# Recognition of a DUF2188 protein by an antibody Fv

The starting design was an antibody Fv modelled against the strands and loops of a DUF2188 domain-containing protein from Actinomycetes. All structures and outcomes described here were computed, not measured.

Target: MMDRTVLHVVPRSGHWHVEKDEVGVATSDTKEKAVELAREAAGRSKPSQVVVHGEDGQIQDEFTYQDDPFPPRG

Starting design: VH: QVQLVQSGAEVKKPGASVKVSCKAFGYTFTEYNMHWVRQAPGQGLEWVGWINPYSGLTNYAQKFQGRVTMTRDTSISTAYMELSRLRSDDTAVYYCARDNGSYVSFKIWGQGTMVTVSS VL: DIQMTQSPSSVSASVGDRVTIACRASESVRRYLNWYQQRPGKAPQLLIYAASSLHSGVPSRFSGSGSGTDFTLTINSLQPEDFATYYCQQVIKYPQTFGGGTKLEIK

The prefixes H: and L: mark the antibody's heavy and light chains, and unprefixed residues belong to the target. Numbering is sequential along each chain.

CDR-H3 lay across His8, Arg12 and His53 and reached Glu19 and Glu22. CDR-H1 and H:Tyr54 met the segment from Arg12 to Gly14, while H:Trp50, H:Leu57 and L:Tyr94 gathered around Asp56. CDR-L1 engaged Ile59 and Glu62.

## The heavy-chain loops around Arg12 and Ser13

The mutant H:E31D + H:N33D left predicted affinity essentially unchanged. H:Asp31 kept the glutamate's backbone hydrogen bonds to Arg12 and Ser13 and added a hydrogen bond to Ser13. H:Asp33, like the asparagine before it, only grazed Asp56 and Gly57. The starting sequence remained the working design.

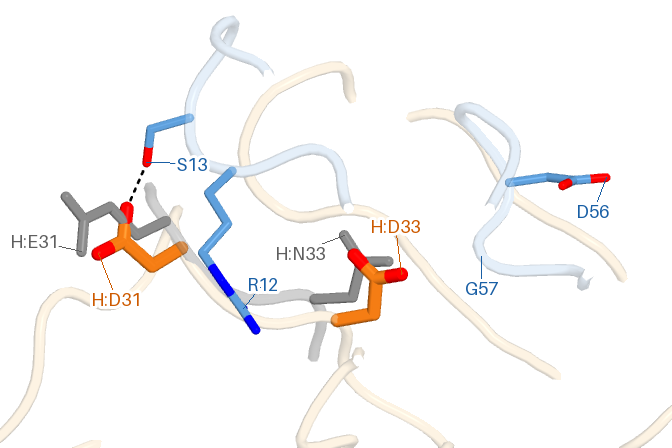
H:E31D + H:N33D beside Arg12, Ser13, Asp56 and Gly57, with old side chains gray, new ones orange and target residues blue. The close-ups each come from a single predicted structure, whose polar contacts are dashed; the text counts only contacts that most of the models share.

With H:Y54L, predicted affinity fell sharply. The CDR-H2 tyrosine had rested against Ser13 and Gly14, whereas the leucine mutant could not be placed reliably. A flat ring can lie closely on the exposed backbone of such small residues, a fit that branched leucine may have been unable to reproduce.

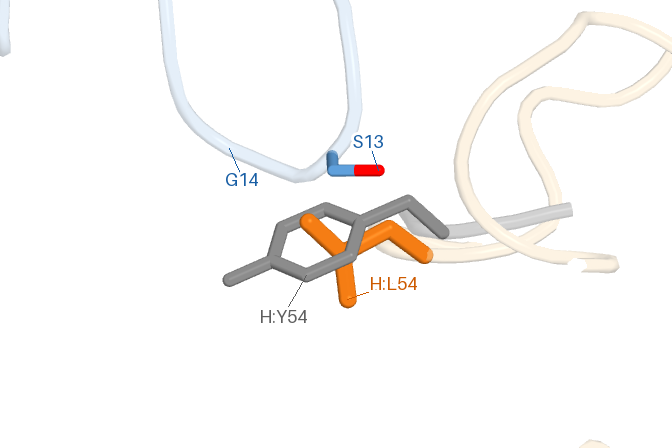
H:Y54L with Ser13 and Gly14.

H:N33V + H:N100Y underperformed badly in silico. H:Asn33 had been marginal to the interface, but H:Asn100 in CDR-H3 had hydrogen-bonded to Glu22 and, through its backbone, to Arg12. Tyrosine may have crowded this polar site, although without a dependable structure or separate mutants neither replacement could be blamed.

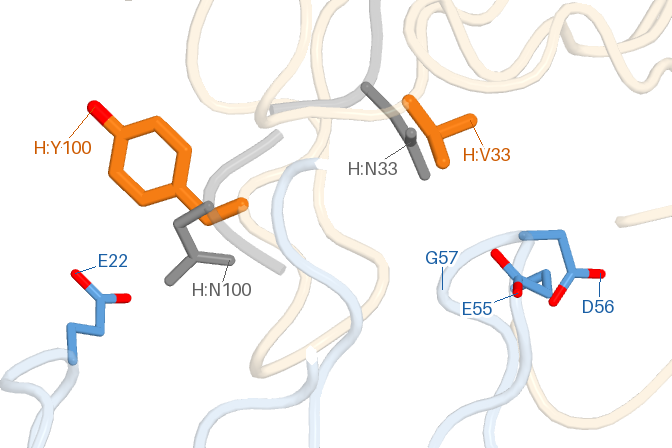
H:N33V + H:N100Y with Glu22, Glu55, Asp56 and Gly57.

H:Y32D was predicted to destabilize the complex. The CDR-H1 tyrosine had lain against Arg12, and the mutant's geometry was uncertain. Although aspartate offered a complementary charge, the result suggested that an aromatic surface suited this arginine better.

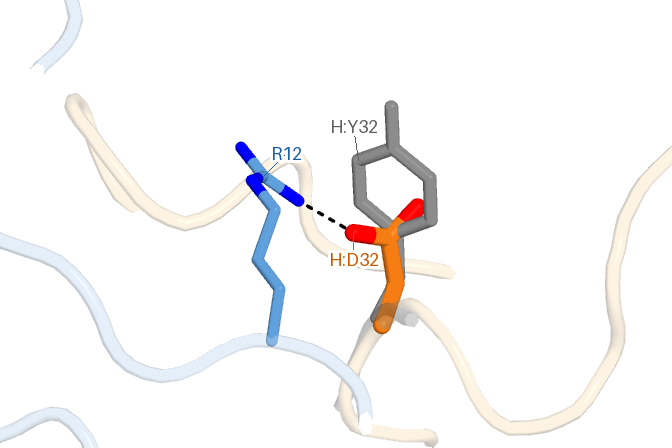
H:Y32D beside Arg12.

H:Y54R brought a large decrease in predicted affinity. Again the ring covering Ser13 and Gly14 was removed, and no trustworthy pose emerged. Since both a hydrophobic and a charged substitute fared poorly, the shape of tyrosine probably mattered. The working design was still the starting one.

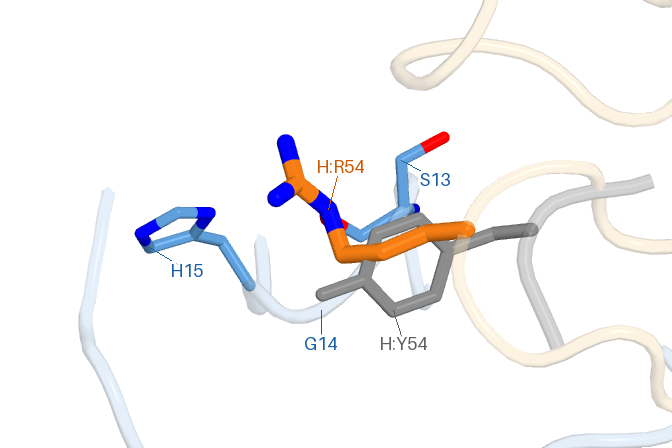
H:Y54R with Ser13, Gly14 and His15.

## CDR-H3 and the surface at Val10, Pro11 and His53

Predicted affinity rose with H:G101I. Glycine had offered only a backbone hydrogen bond to His53. Isoleucine preserved it and set its side chain against Val10, Pro11 and His53. This nonpolar contact apparently outweighed the loss of backbone hydrogen bonds from H:Glu31 to Ser13 and from H:Asn100 to Arg12. The mutant became the working design.

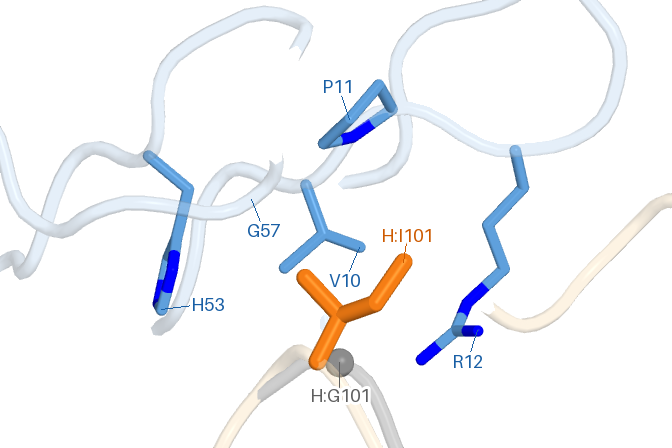
H:G101I with Val10, Pro11, Arg12, His53 and Gly57.

The pair H:I101G + L:Y94L was expected to hurt binding. The restored glycine scarcely reached Val10, Arg12 and His53. In CDR-L3, leucine touched Asp56 and Gln58 but lacked the hydroxyl for tyrosine's hydrogen bond to the Asp56 backbone. Given the preceding mutant, removing isoleucine probably contributed, while the leucine's share remained unknown.

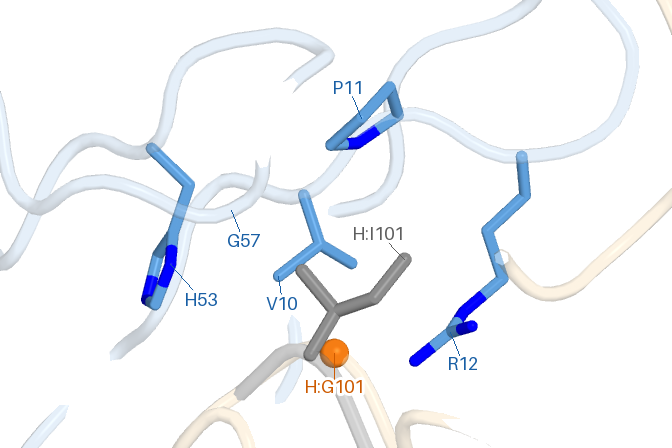
H:I101G with Val10, Pro11, Arg12, His53 and Gly57.

H:I101Y underperformed the working design in silico. Tyrosine retained contact with Val10 and Pro11 and extended to Arg12 and Gly57, but neighboring H:Ser102 lost its hydrogen bonds to His8, Glu19 and His53. The larger ring seemed to displace the loop, and isoleucine was retained.

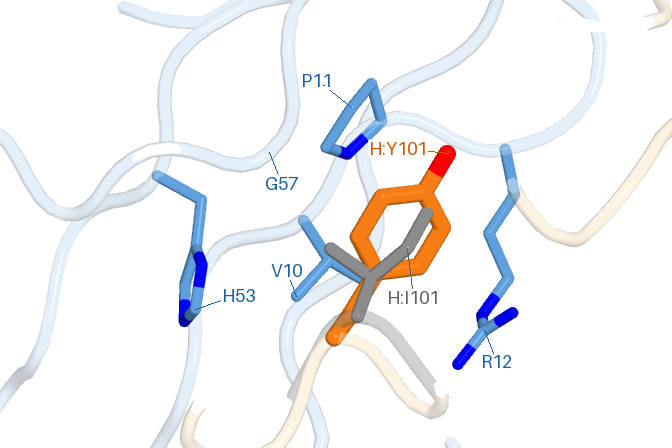
H:I101Y with Val10, Pro11, Arg12, His53 and Gly57.

## CDR-H1 against Arg12

H:E31D + L:S53H increased predicted affinity, and both replacements were carried forward. Where H:Glu31 had made only a backbone hydrogen bond to Arg12, the shorter aspartate also nestled against that residue and hydrogen-bonded to Ser13. H:Asn100 regained its bond to Arg12, although H:Ser102 lost backbone bonds to His8 and His53. Neither L:Ser53 nor L:His53 contacted the target consistently. The aspartate was thus the likelier contributor, but it was never tested alone, and its earlier pairing had been neutral.

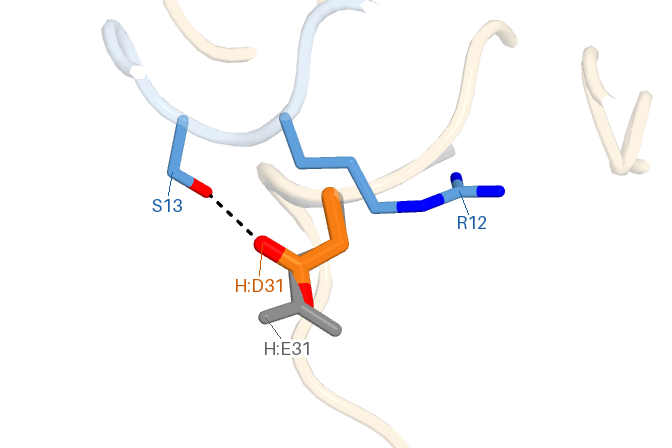
H:E31D beside Arg12 and Ser13.

H:Y32W was predicted to destabilize the complex severely. Tryptophan lay against Arg12 as tyrosine had, but the hydrogen bonds from H:Asn100 to Arg12 and from H:Asn33 to the Asp56 backbone, both present in the working design, disappeared. H:Ser102 recovered a bond to His8. Aromatic character alone appeared insufficient, perhaps because the bulkier indole shifted its neighbors.

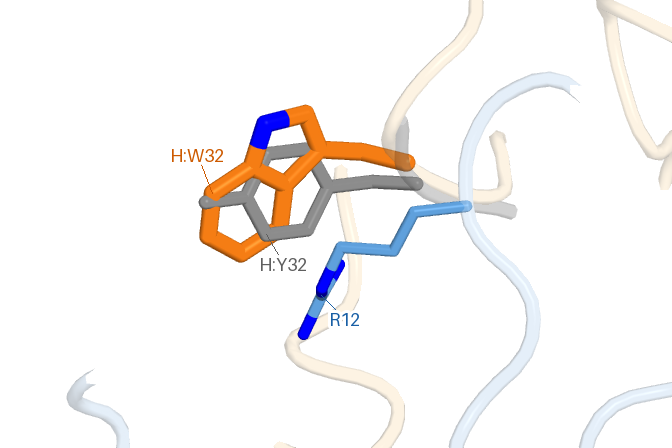
H:Y32W beside Arg12.

## The loop from Glu55 to Ile59

With H:W50N, predicted affinity rose greatly, giving a new working design. The CDR-H2 tryptophan had pressed against Asp56, which asparagine hardly touched. The new contacts arose nearby: H:Asn52 hydrogen-bonded to the Glu55 backbone, H:Asn59 bonded to Asp56, and H:Leu57 settled against Glu55. Removing the large ring plausibly let this acidic loop approach polar partners better suited to it.

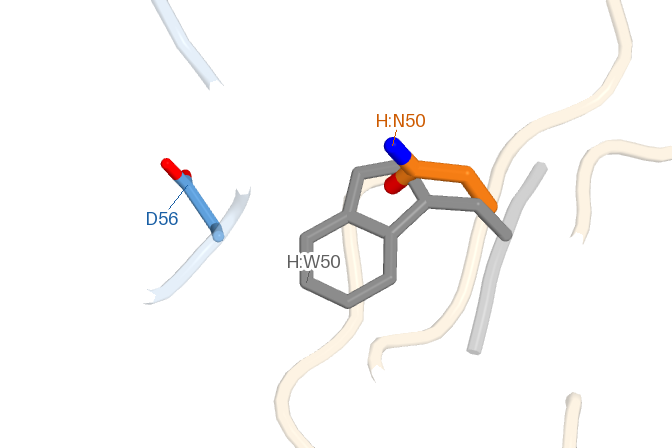
H:W50N beside Asp56.

Predicted affinity decreased with H:L57F + L:R31T. Phenylalanine contacted Asp56, whereas leucine had contacted Glu55, and neither L:Arg31 nor L:Thr31 engaged the target steadily. Contacts were gained elsewhere, including a hydrogen bond from H:Asn50 to the Asp56 backbone, so the contacts did not readily explain the decline.

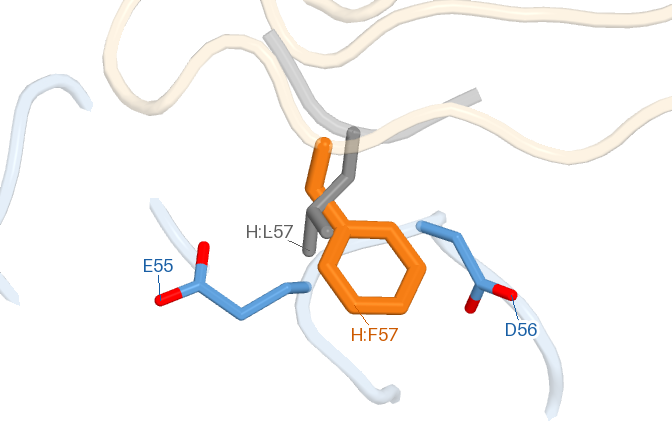
H:L57F with Glu55 and Asp56.

The mutant H:N33D + L:Y94L was expected to hurt binding. Both original residues had hydrogen-bonded to the Asp56 backbone, and neither replacement did. Leucine stayed against Gln58 but lost the backbone bond to it, while H:Tyr32 parted from Arg12 and H:Ile101 from Pro11. Lost hydrogen-bond donors and an added negative charge near an acidic loop were plausible causes, but they could not be separated.

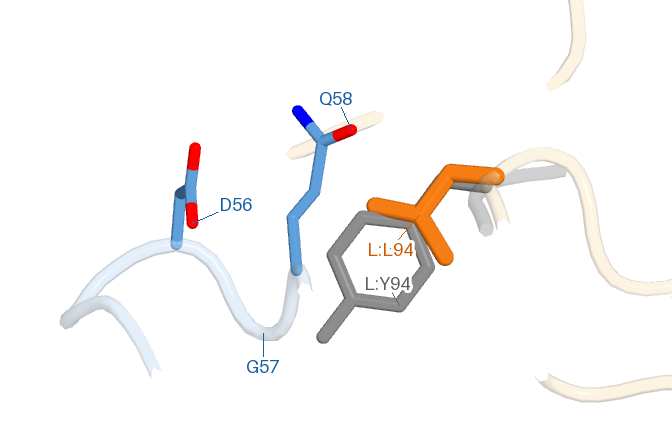
L:Y94L with Asp56, Gly57 and Gln58.

L:I92M made no appreciable difference to predicted affinity and was not retained. Isoleucine and methionine each merely brushed Ile59, consistent with a peripheral position in CDR-L3.

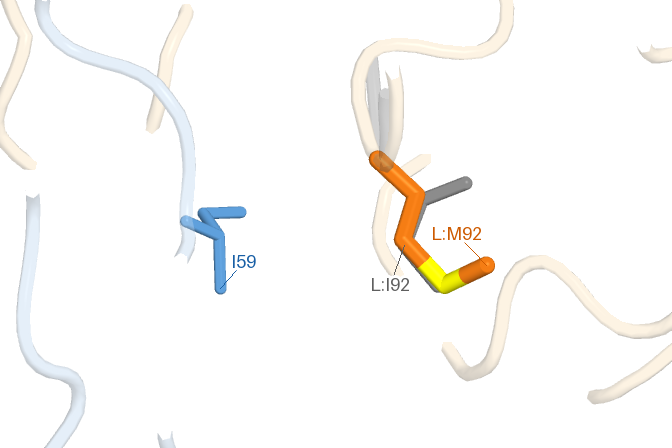
L:I92M beside Ile59.

## CDR-H3 between Arg12 and Glu22

H:I101D caused predicted affinity to fall steeply. Aspartate formed a salt bridge with Arg12 but gave up isoleucine's contacts with Val10, Pro11 and His53 and sat near the like charge of Glu22. H:Asn100 also lost its bond to Arg12. Neither the ion pair nor the restored backbone bonds of H:Ser102 appeared to repay the lost nonpolar contact and probable repulsion.

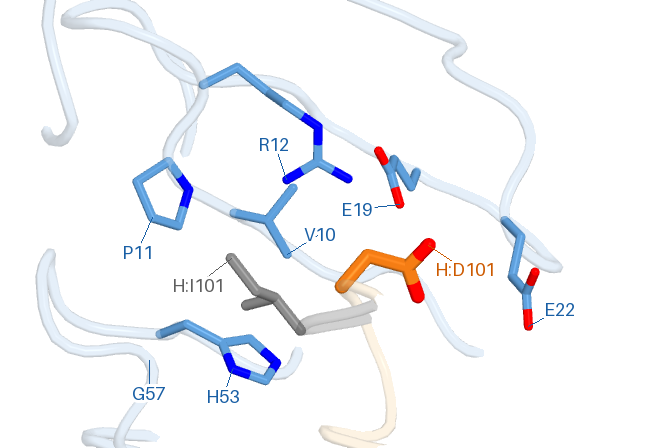
H:I101D with Val10, Pro11, Arg12, Glu19, Glu22, His53 and Gly57.

## The interface as a whole

The best design combined H:E31D + H:W50N + H:G101I + L:S53H. It far outperformed the starting design in silico, and its interface was modelled with confidence.

Final design: VH: QVQLVQSGAEVKKPGASVKVSCKAFGYTFTDYNMHWVRQAPGQGLEWVGNINPYSGLTNYAQKFQGRVTMTRDTSISTAYMELSRLRSDDTAVYYCARDNISYVSFKIWGQGTMVTVSS VL: DIQMTQSPSSVSASVGDRVTIACRASESVRRYLNWYQQRPGKAPQLLIYAASHLHSGVPSRFSGSGSGTDFTLTINSLQPEDFATYYCQQVIKYPQTFGGGTKLEIK

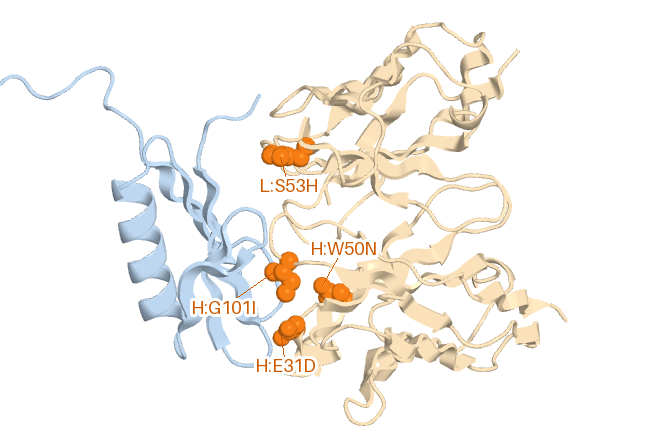
The final complex, with the target pale blue, the antibody pale orange and side chains that differ from the start as orange spheres.

The predictions favored a medium-sized nonpolar side chain, H:Ile101, against Val10, Pro11 and His53, in preference to glycine, tyrosine or aspartate. Along Arg12 to Gly14 they favored keeping H:Tyr32 and H:Tyr54, with support for H:Asp31 and H:Asn100 coming only from paired replacements. At Glu55 and Asp56 they favored the small, polar H:Asn50 among hydrogen-bond donors such as H:Asn33, H:Asn52, H:Asn59 and L:Tyr94. Salt bridges from H:Lys107 to Glu22 and from L:Arg30 to Glu62 appeared in both the starting and final models but were never probed.

The predictions disfavored tryptophan at heavy-chain positions 32 and 50, leucine or arginine in place of H:Tyr54, and trading a well-fitted side chain for an acid near Arg12, even when a salt bridge resulted.